# Designing a minibinder against a putative manganese catalase

The target is a putative manganese catalase from Peptococcaceae.

Target sequence: MYSYRKRLFFPVHVDHPDPELGEVLLEHYAGKDSEFSAAVRYLNQRTYLTDRYLRELLGLLAAEELGHMEMLSVAVSKLGLAARYVNSRAEPWHLGYLDPAREPKNILERAIKAEERAREKYEKTLLQLRDTGLVKMTEFLIRREEVHQRLLRQALHGLDCDERADNGRELIYAYKMSLQVLE

Starting binder: GIDFDEILDELLDKALKLMREAEKNGDKSLEKIADALLILIRLQAEYELWKFDSDDDDEDDDDEDEEDEEFNEEADEGIEEFLEFMEKLAKS

Computed backbone of the complex, before any changes:
């Protein structure tokens, strides 16, 4: 089993600078449904949870979003821009991007929708890409968003369907297993 | 010993309060407060990396013990760096 870092962090190749495309990628870096927003959100919303496994899941997801930010930062740099806490319109990141939910069910439901919006935004970006390196990066990020959605849905079912108490251990195991097949 | 998750929760709450005040007052660079939030995300990621690498290296018990102590020392340094950064923001 290789280290967690090797599975969340792979080289991003860019054939040619393209600052306008770099601006598009900033939306994913620190826009509203961005990796930065997700990381801060998960760490913040974790503070309202008492279930140790839900807390651990959100902690793991937040940690992964840093790896995604690092990949995006490398891509943005090679495209000719510095990564900054702005969206694709150069508007600064702000706390209004953070989801206000504090109850476990609402936190999970809204997180699932946020991951779906993030995936949809990546799919739209993917249509703009011709660079094989950026295509590989974006396809990887899409697959990780899908994993995050599935895990969050599993967590939500554990709350709604009167499931057994050991579902939490299964969530953490499923996260770790999802890393073993990273492309 | 002190629970790392509880420490991180406390530091995050302080950072978010400062950012909320800065947004309301317009007194400080929001970019610098976002840098502080990134430091906390990095601390969380280093903690998860440490836990994951320790699990993967279960053939060497002595190294696991040394890694546990090393992470606690590195975490303490990161916490001190964060607190110094936040003190500078409060003064400016």
């Amino acid at each position: 089993m290789y280290s967690y870092r090797k599975r969340l962090f792979f080289p991003v190749h860019v054939d040619h600078p393209d600052p306008e495309l770099g601006e598009v990628l900033l939306e994913h870096y620190a826009g509203k449904d961005s990796e930065f927003s997700a990381a801060v959100r998960y760490l913040n919303q974790r503070t309202y949870l008492t279930d140790r496994y839900l807390r651990e899941l959100l902690g793991l997801l937040a940690a992964e979003e840093l790896g995604h930010m690092e990949m995006l930062s490398v891509a943005v740099s090679k495209l000719g821009l510095a990564a900054r806490y702005v969206n694709s319109r150069a508007e600064p990141w702000h706390l209004g991007y953070l989801d206000p939910a504090r109850e476990p069910k609402n936190i999970l439901e809204r997180a699932i929708k946020a991951e779906e919006r993030a995936r949809e935004k990546y799919e739209k970006t993917l249509l703009q890409l011709r660079d094989t390196g950026l295509v590989k990066m974006t396809e990887f990020l899409i697959r990780r968003e899908e994993v995050h959605q599935r895990l969050l849905r599993q967590a939500l079912h554990g709350l709604d369907c009167d499931e057994r108490a050991d579902n939490g251990r299964e969530l953490i195991y499923a996260y770790k297993m999802s890393l073993q097949v990273l492309e | 010993g002190i629970d790392f998750d509880e420490i991180l929760d406390e530091l995050l709450d302080k950072a978010l309060k400062l950012m909320r005040e800065a947004e309301k007052n317009g007194d400080k660079s929001l970019e610098k407060i976002a840098d502080a939030l990134l430091i906390l995300i990095r601390l969380q990621a280093e903690y998860e990396l440490w836990k994951f690498d320790s699990d993967d290296d279960d053939e060497d018990d002595d190294d696991e013990d040394e890694e546990d102590e090393e992470f606690n020392e590195e975490a303490d340094e990161g916490i001190e760096e964060f607190l110094e950064f936040m003190e500078k923001l409060a003064k400016s």

All structures and binding changes here are computed predictions, with no measurement to confirm them.

## A45Q+F52E+E73K

This mutant is predicted to be very harmful, so the starting binder remains the template. Binder A45 originally touches target A63, and binder F52 rests against target Y4, K176 and L179, while E73 has no lasting contact. The mutant cannot be placed reliably on the target. Exchanging an aromatic contact for a carboxylate is a plausible cause, but the substitutions cannot be separated.

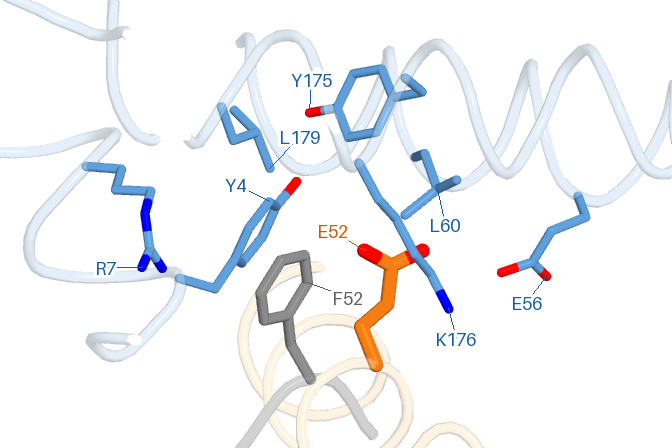
F52E, overlaid on the template pose near target Y4, K176 and L179, with the old side chain gray, the new orange and target residues blue. Throughout, dashed lines are the polar contacts of just the one model drawn; only those that persist from model to model count as bonds in the text.

## L38H+A45Q+D61E

Predicted affinity rises, and this mutant becomes the template. Binder L38 touches only target M69, whereas H38 also reaches L66 and Y85, hydrogen-bonding to the latter. Binder Q45 keeps the contact with target A63, hydrogen-bonds to its backbone and extends to L66. Position 61 stays off the interface.

Both new interface side chains combine packing with hydrogen bonding, which probably explains the gain. A45Q is evidently tolerable here, making it a less likely cause of the previous loss.

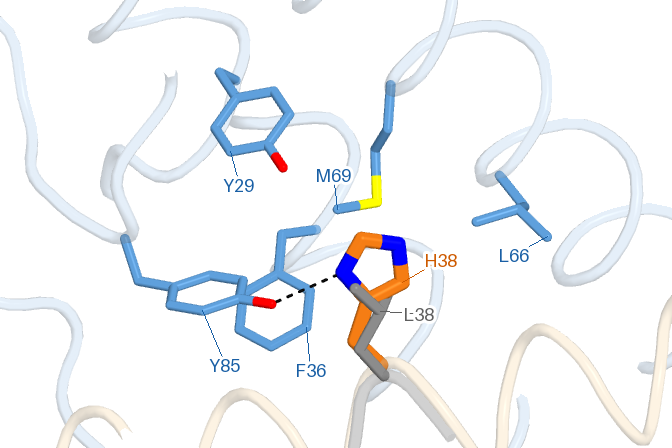
L38H beside target L66, M69 and Y85.

## R42K+E48F+S54Y

These substitutions are predicted to be harmful and are not kept. Binder R42 lies against target L66, which the shorter lysine only grazes. Binder E48 contacts target G59, L60 and A63, while F48 meets R46 and G59. Position 54 makes no steady contact either way. Binder Q44 also loses its hydrogen bond to target R46, perhaps disturbed by the new ring.

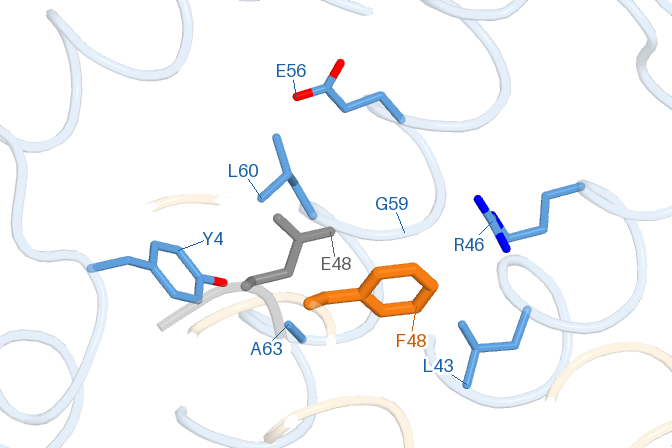
E48F among target R46, G59, L60 and A63.

## D5W+H38W+R42D

Predicted affinity falls sharply, and the template stands. The substitutions remove binder D5's salt bridge to target R46, replace the H38 ring that hydrogen-bonds to target Y85, and put a short acid where R42 meets target L66. No dependable bound structure emerges, so lost charge pairing and crowding by tryptophan are only possible explanations.

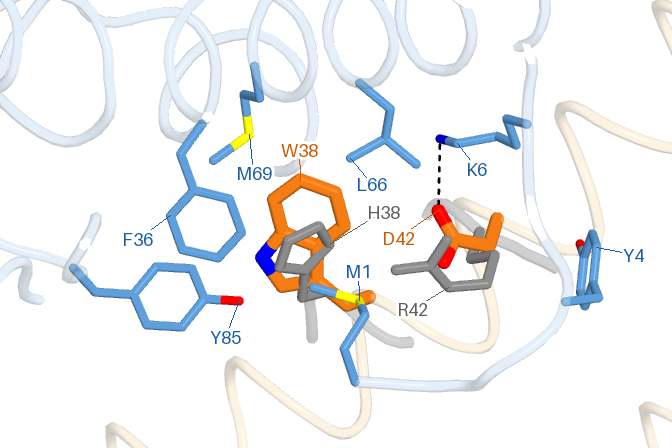
H38W+R42D with target F36, L66, M69 and Y85.

## D5W+L16I+D35W

This combination is predicted to be strongly harmful and is dropped. In the template, binder D5 pairs with target R46, L16 touches target N44, and D35 hydrogen-bonds to target Y85. The mutant's placement is too uncertain to give new contacts. Tryptophan cannot stand in for a carboxylate as a charge partner or hydrogen-bond acceptor, which may matter at both sites.

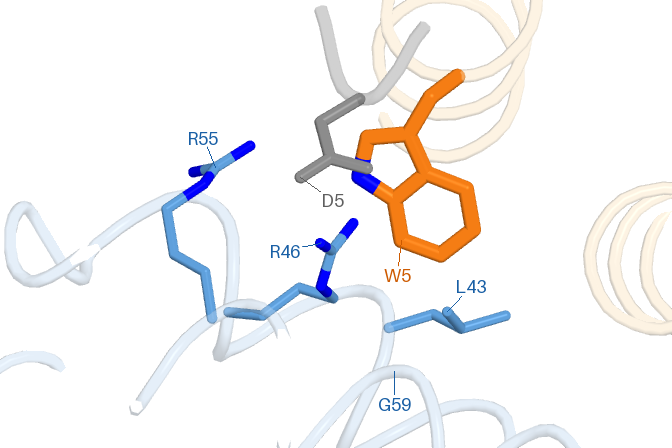
D5W near target L43, R46 and R55.

## D9S+L49Q+D53E

A large fall in predicted affinity rules this mutant out. Binder D9 forms salt bridges with target R46 and R55, and binder L49 sits against target Y4 and R5; D53 has no stable partner. The model finds no convincing arrangement for the mutant. Serine removes the charge and glutamine makes a nonpolar contact polar, and either could be costly.

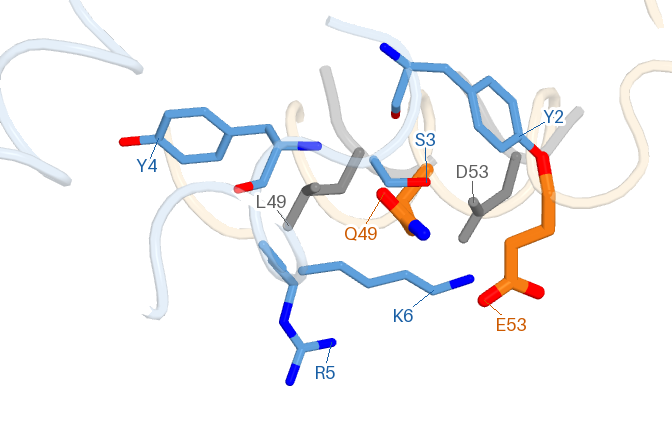
L49Q+D53E alongside target S3, Y4 and R5.

## D9E+L16V+E48R

Here too predicted affinity falls steeply, leaving the template unchanged. D9E lengthens the binder's acid facing target R46 and R55, L16V shortens the side chain touching target N44, and E48R reverses the charge beside target G59, L60 and A63. With no trustworthy complex to inspect, altered reach and repulsion from nearby target R46 remain guesses.

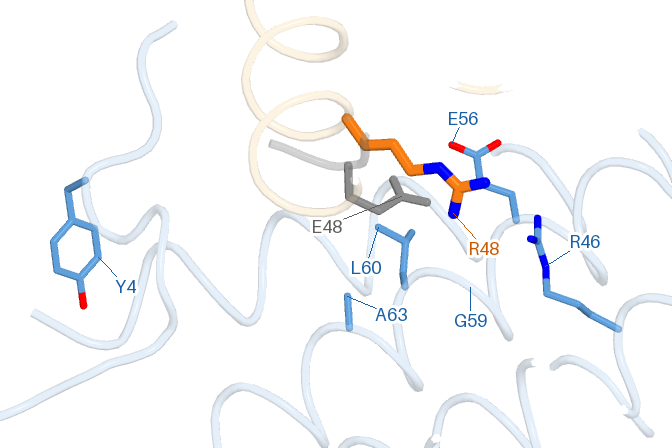
E48R near target R46, E56, G59 and L60.

## E23Q+L49W+D55Y

The mutant is predicted to be harmful and is set aside. Binder Q23 preserves E23's contacts with target H94 and L95, including the backbone hydrogen bond. Binder W49 keeps target Y4 but loses R5, and Y55 trades a salt bridge to target K176 for glancing contacts. Binder H38 also loses target M69. These losses appear to outweigh F52's renewed contact with target L179.

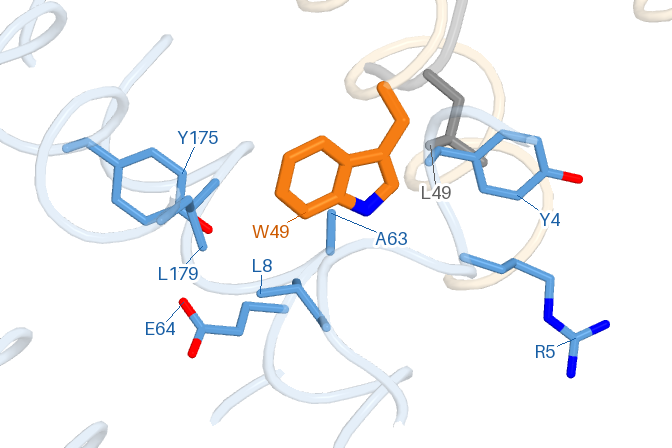
L49W beside target Y4, R5 and L8.

## R42Y+E48D+K51E

Predicted affinity falls far below that of the template, which is retained. Binder K51 normally forms a salt bridge with target E56, so glutamate would be expected to repel it. The other substitutions alter binder R42, against target L66, and shorten E48, against target G59, L60 and A63. The mutant's binding mode is unresolved, and any of them could contribute.

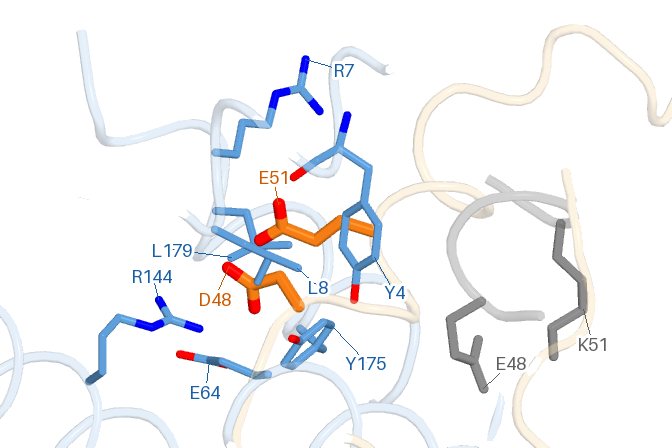
E48D+K51E, overlaid on the template pose, with target Y4, R7, E64 and R144.

## D5Y+E31Y+L37W

These aromatic substitutions are predicted to be very harmful together, and none is carried forward. They replace binder D5, paired with target R46; E31, against target Y85; and L37, nestled among target F36, V40 and W93. No reliable complex is obtained. Tryptophan may be too large for that hydrophobic site, although the D5 salt bridge is again removed too.

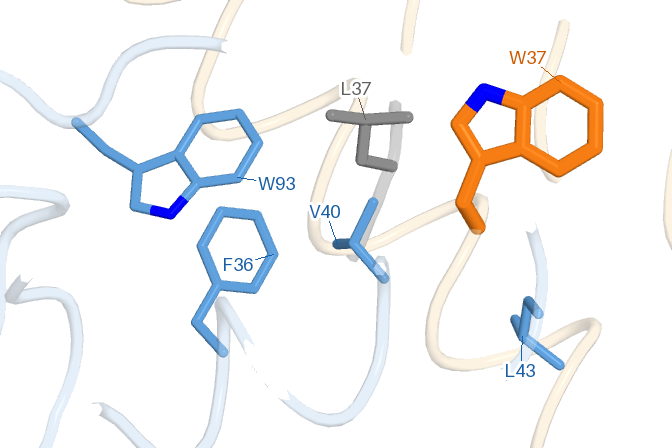
L37W, overlaid on the template pose, among target F36, V40 and W93.

## L12F+I41A+E59R

This set is predicted to be helpful and gives the new template. Binder F12 retains leucine's contacts with target L43 and N44 and adds V40. Binder A41 keeps target L66 but gives up isoleucine's contacts with F36 and A39. Binder position 59 stays out of steady contact.

The binder also shifts: its R20 reaches target L95 and its L30 meets P92 and H94, while its M19 leaves W93 and L95. Enlarging a side chain on helix 1 while shrinking one on helix 2 may let the helices settle better, but no substitution is tested alone.

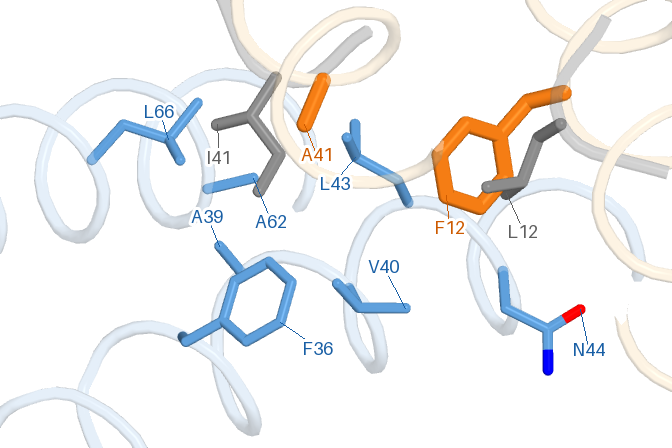
L12F+I41A with target F36, V40, L43, N44 and L66.

## R20K+D53E+F71K

Predicted affinity falls heavily, so the template is kept. Binder K20 touches target L95 just as arginine does. In this template, binder D53 contacts target S3 and hydrogen-bonds to the Y4 backbone, whereas the longer E53 merely brushes Y4 and R5. That lost bond may matter. Position 71 has no steady target contact, though a lysine there might destabilize the binder's own fold.

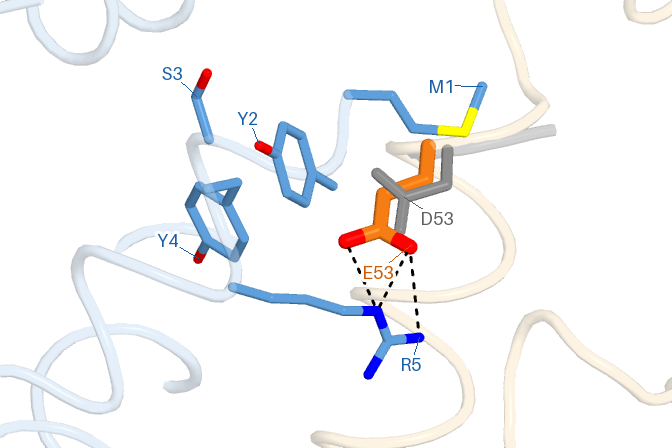
D53E next to target S3, Y4 and R5.

## R20E+F52E+S54Y

This mutant is predicted to be severely harmful and is discarded. Binder F52 lies among target Y4, L60, K176 and L179, and E52 holds on to none of them. Binder E20 only skims target L95, and Y54 loses serine's faint contact with target M1. The binder moves, and its E46 loses a salt bridge to target R5. Losing the aromatic packing seems the likeliest cause.

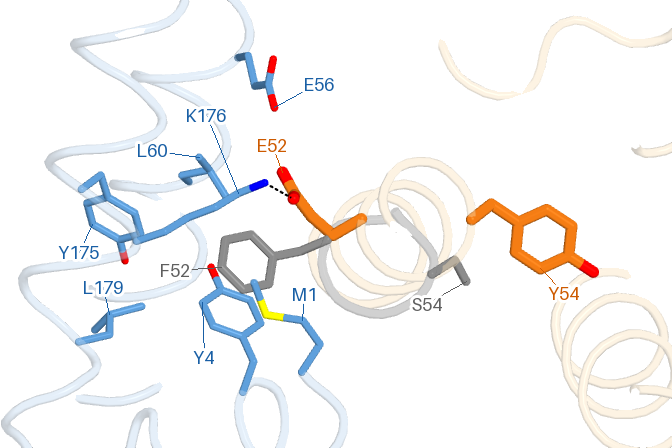
F52E+S54Y with target M1, Y4, L60, K176 and L179.

## R20E+S54Y+F71L

The combination is predicted to be harmless, but with no clear gain it does not replace the template. Binder E20 maintains the contact with target L95, presumably through its methylene groups, and neither Y54 nor L71 engages the target. Because R20E+S54Y is tolerated here, F52E is strongly implicated in the previous loss.

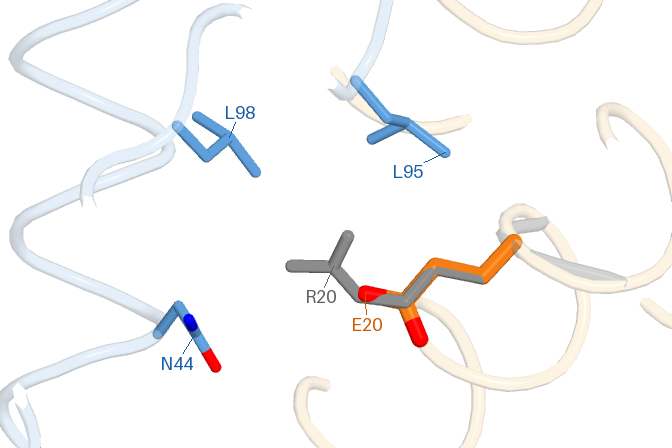
R20E near target N44, L95 and L98.

## L16M+L49E+F52N

Predicted affinity falls greatly, and the template stays. Binder L16 contacts target N44 and L98, while binder L49 and F52 together cover target Y4 and its neighbors. The mutant has no well-defined bound position. Making both of those nonpolar residues polar probably undermines this patch, in line with the other substitutions at 52, though L16M may contribute.

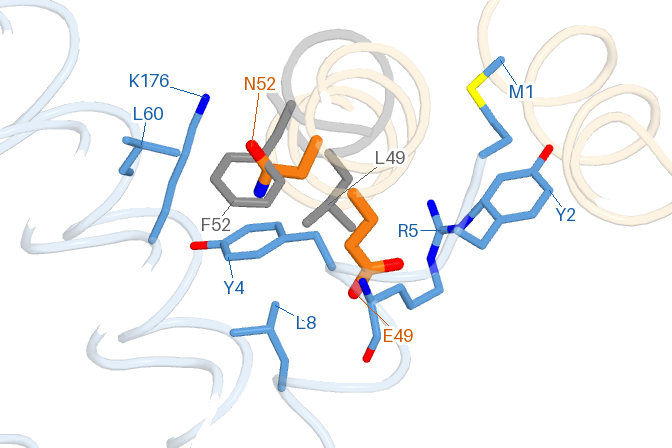
L49E+F52N, overlaid on the template pose, near target Y4, R5, L60 and K176.

## The resulting design

The best design carries L12F+L38H+I41A+A45Q+E59R+D61E. It is predicted to bind better than the starting binder, with a confidently modelled interface.

Final binder: GIDFDEILDELFDKALKLMREAEKNGDKSLEKIADALHILARLQQEYELWKFDSDDDDRDEDDEDEEDEEFNEEADEGIEEFLEFMEKLAKS

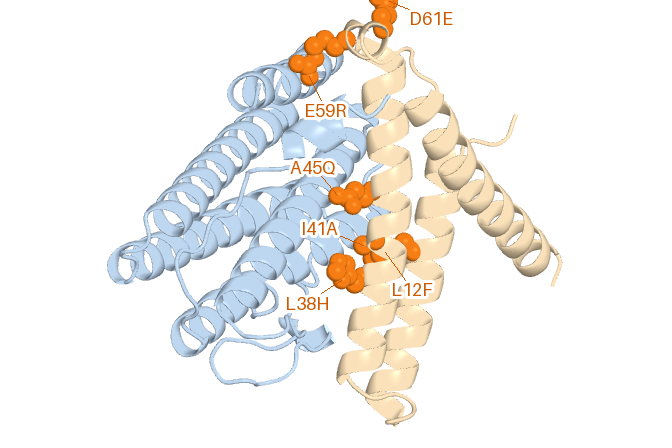
The final complex, with the target pale blue, the binder pale orange and side chains that differ from the start as orange spheres.

## What this target wants from a binder

The predictions favor nonpolar packing along both contacting helices. The clearest case is binder F52, against target Y4, L60, K176 and L179, supported by L49. They also favor F12 near target V40 together with a small A41, and retain L37 against target W93.

Among polar residues, they favor binder H38 and Q45 as a pair, hydrogen-bonding to target Y85 and the A63 backbone. The best design keeps aspartates at 5 and 9 for the target's R46 and R55 patch, at 35 for Y85, and at 53 for the Y4 backbone. Binder positions 20 and 54 appear more permissive.

The predictions argue against polar residues at 49 and 52, tryptophan at 35, 37, 38 or 49, removing the helix 1 acids at 5 and 9, and replacing R42 or E48. Since every mutant combines substitutions, these warnings are inferences, best supported for F52E.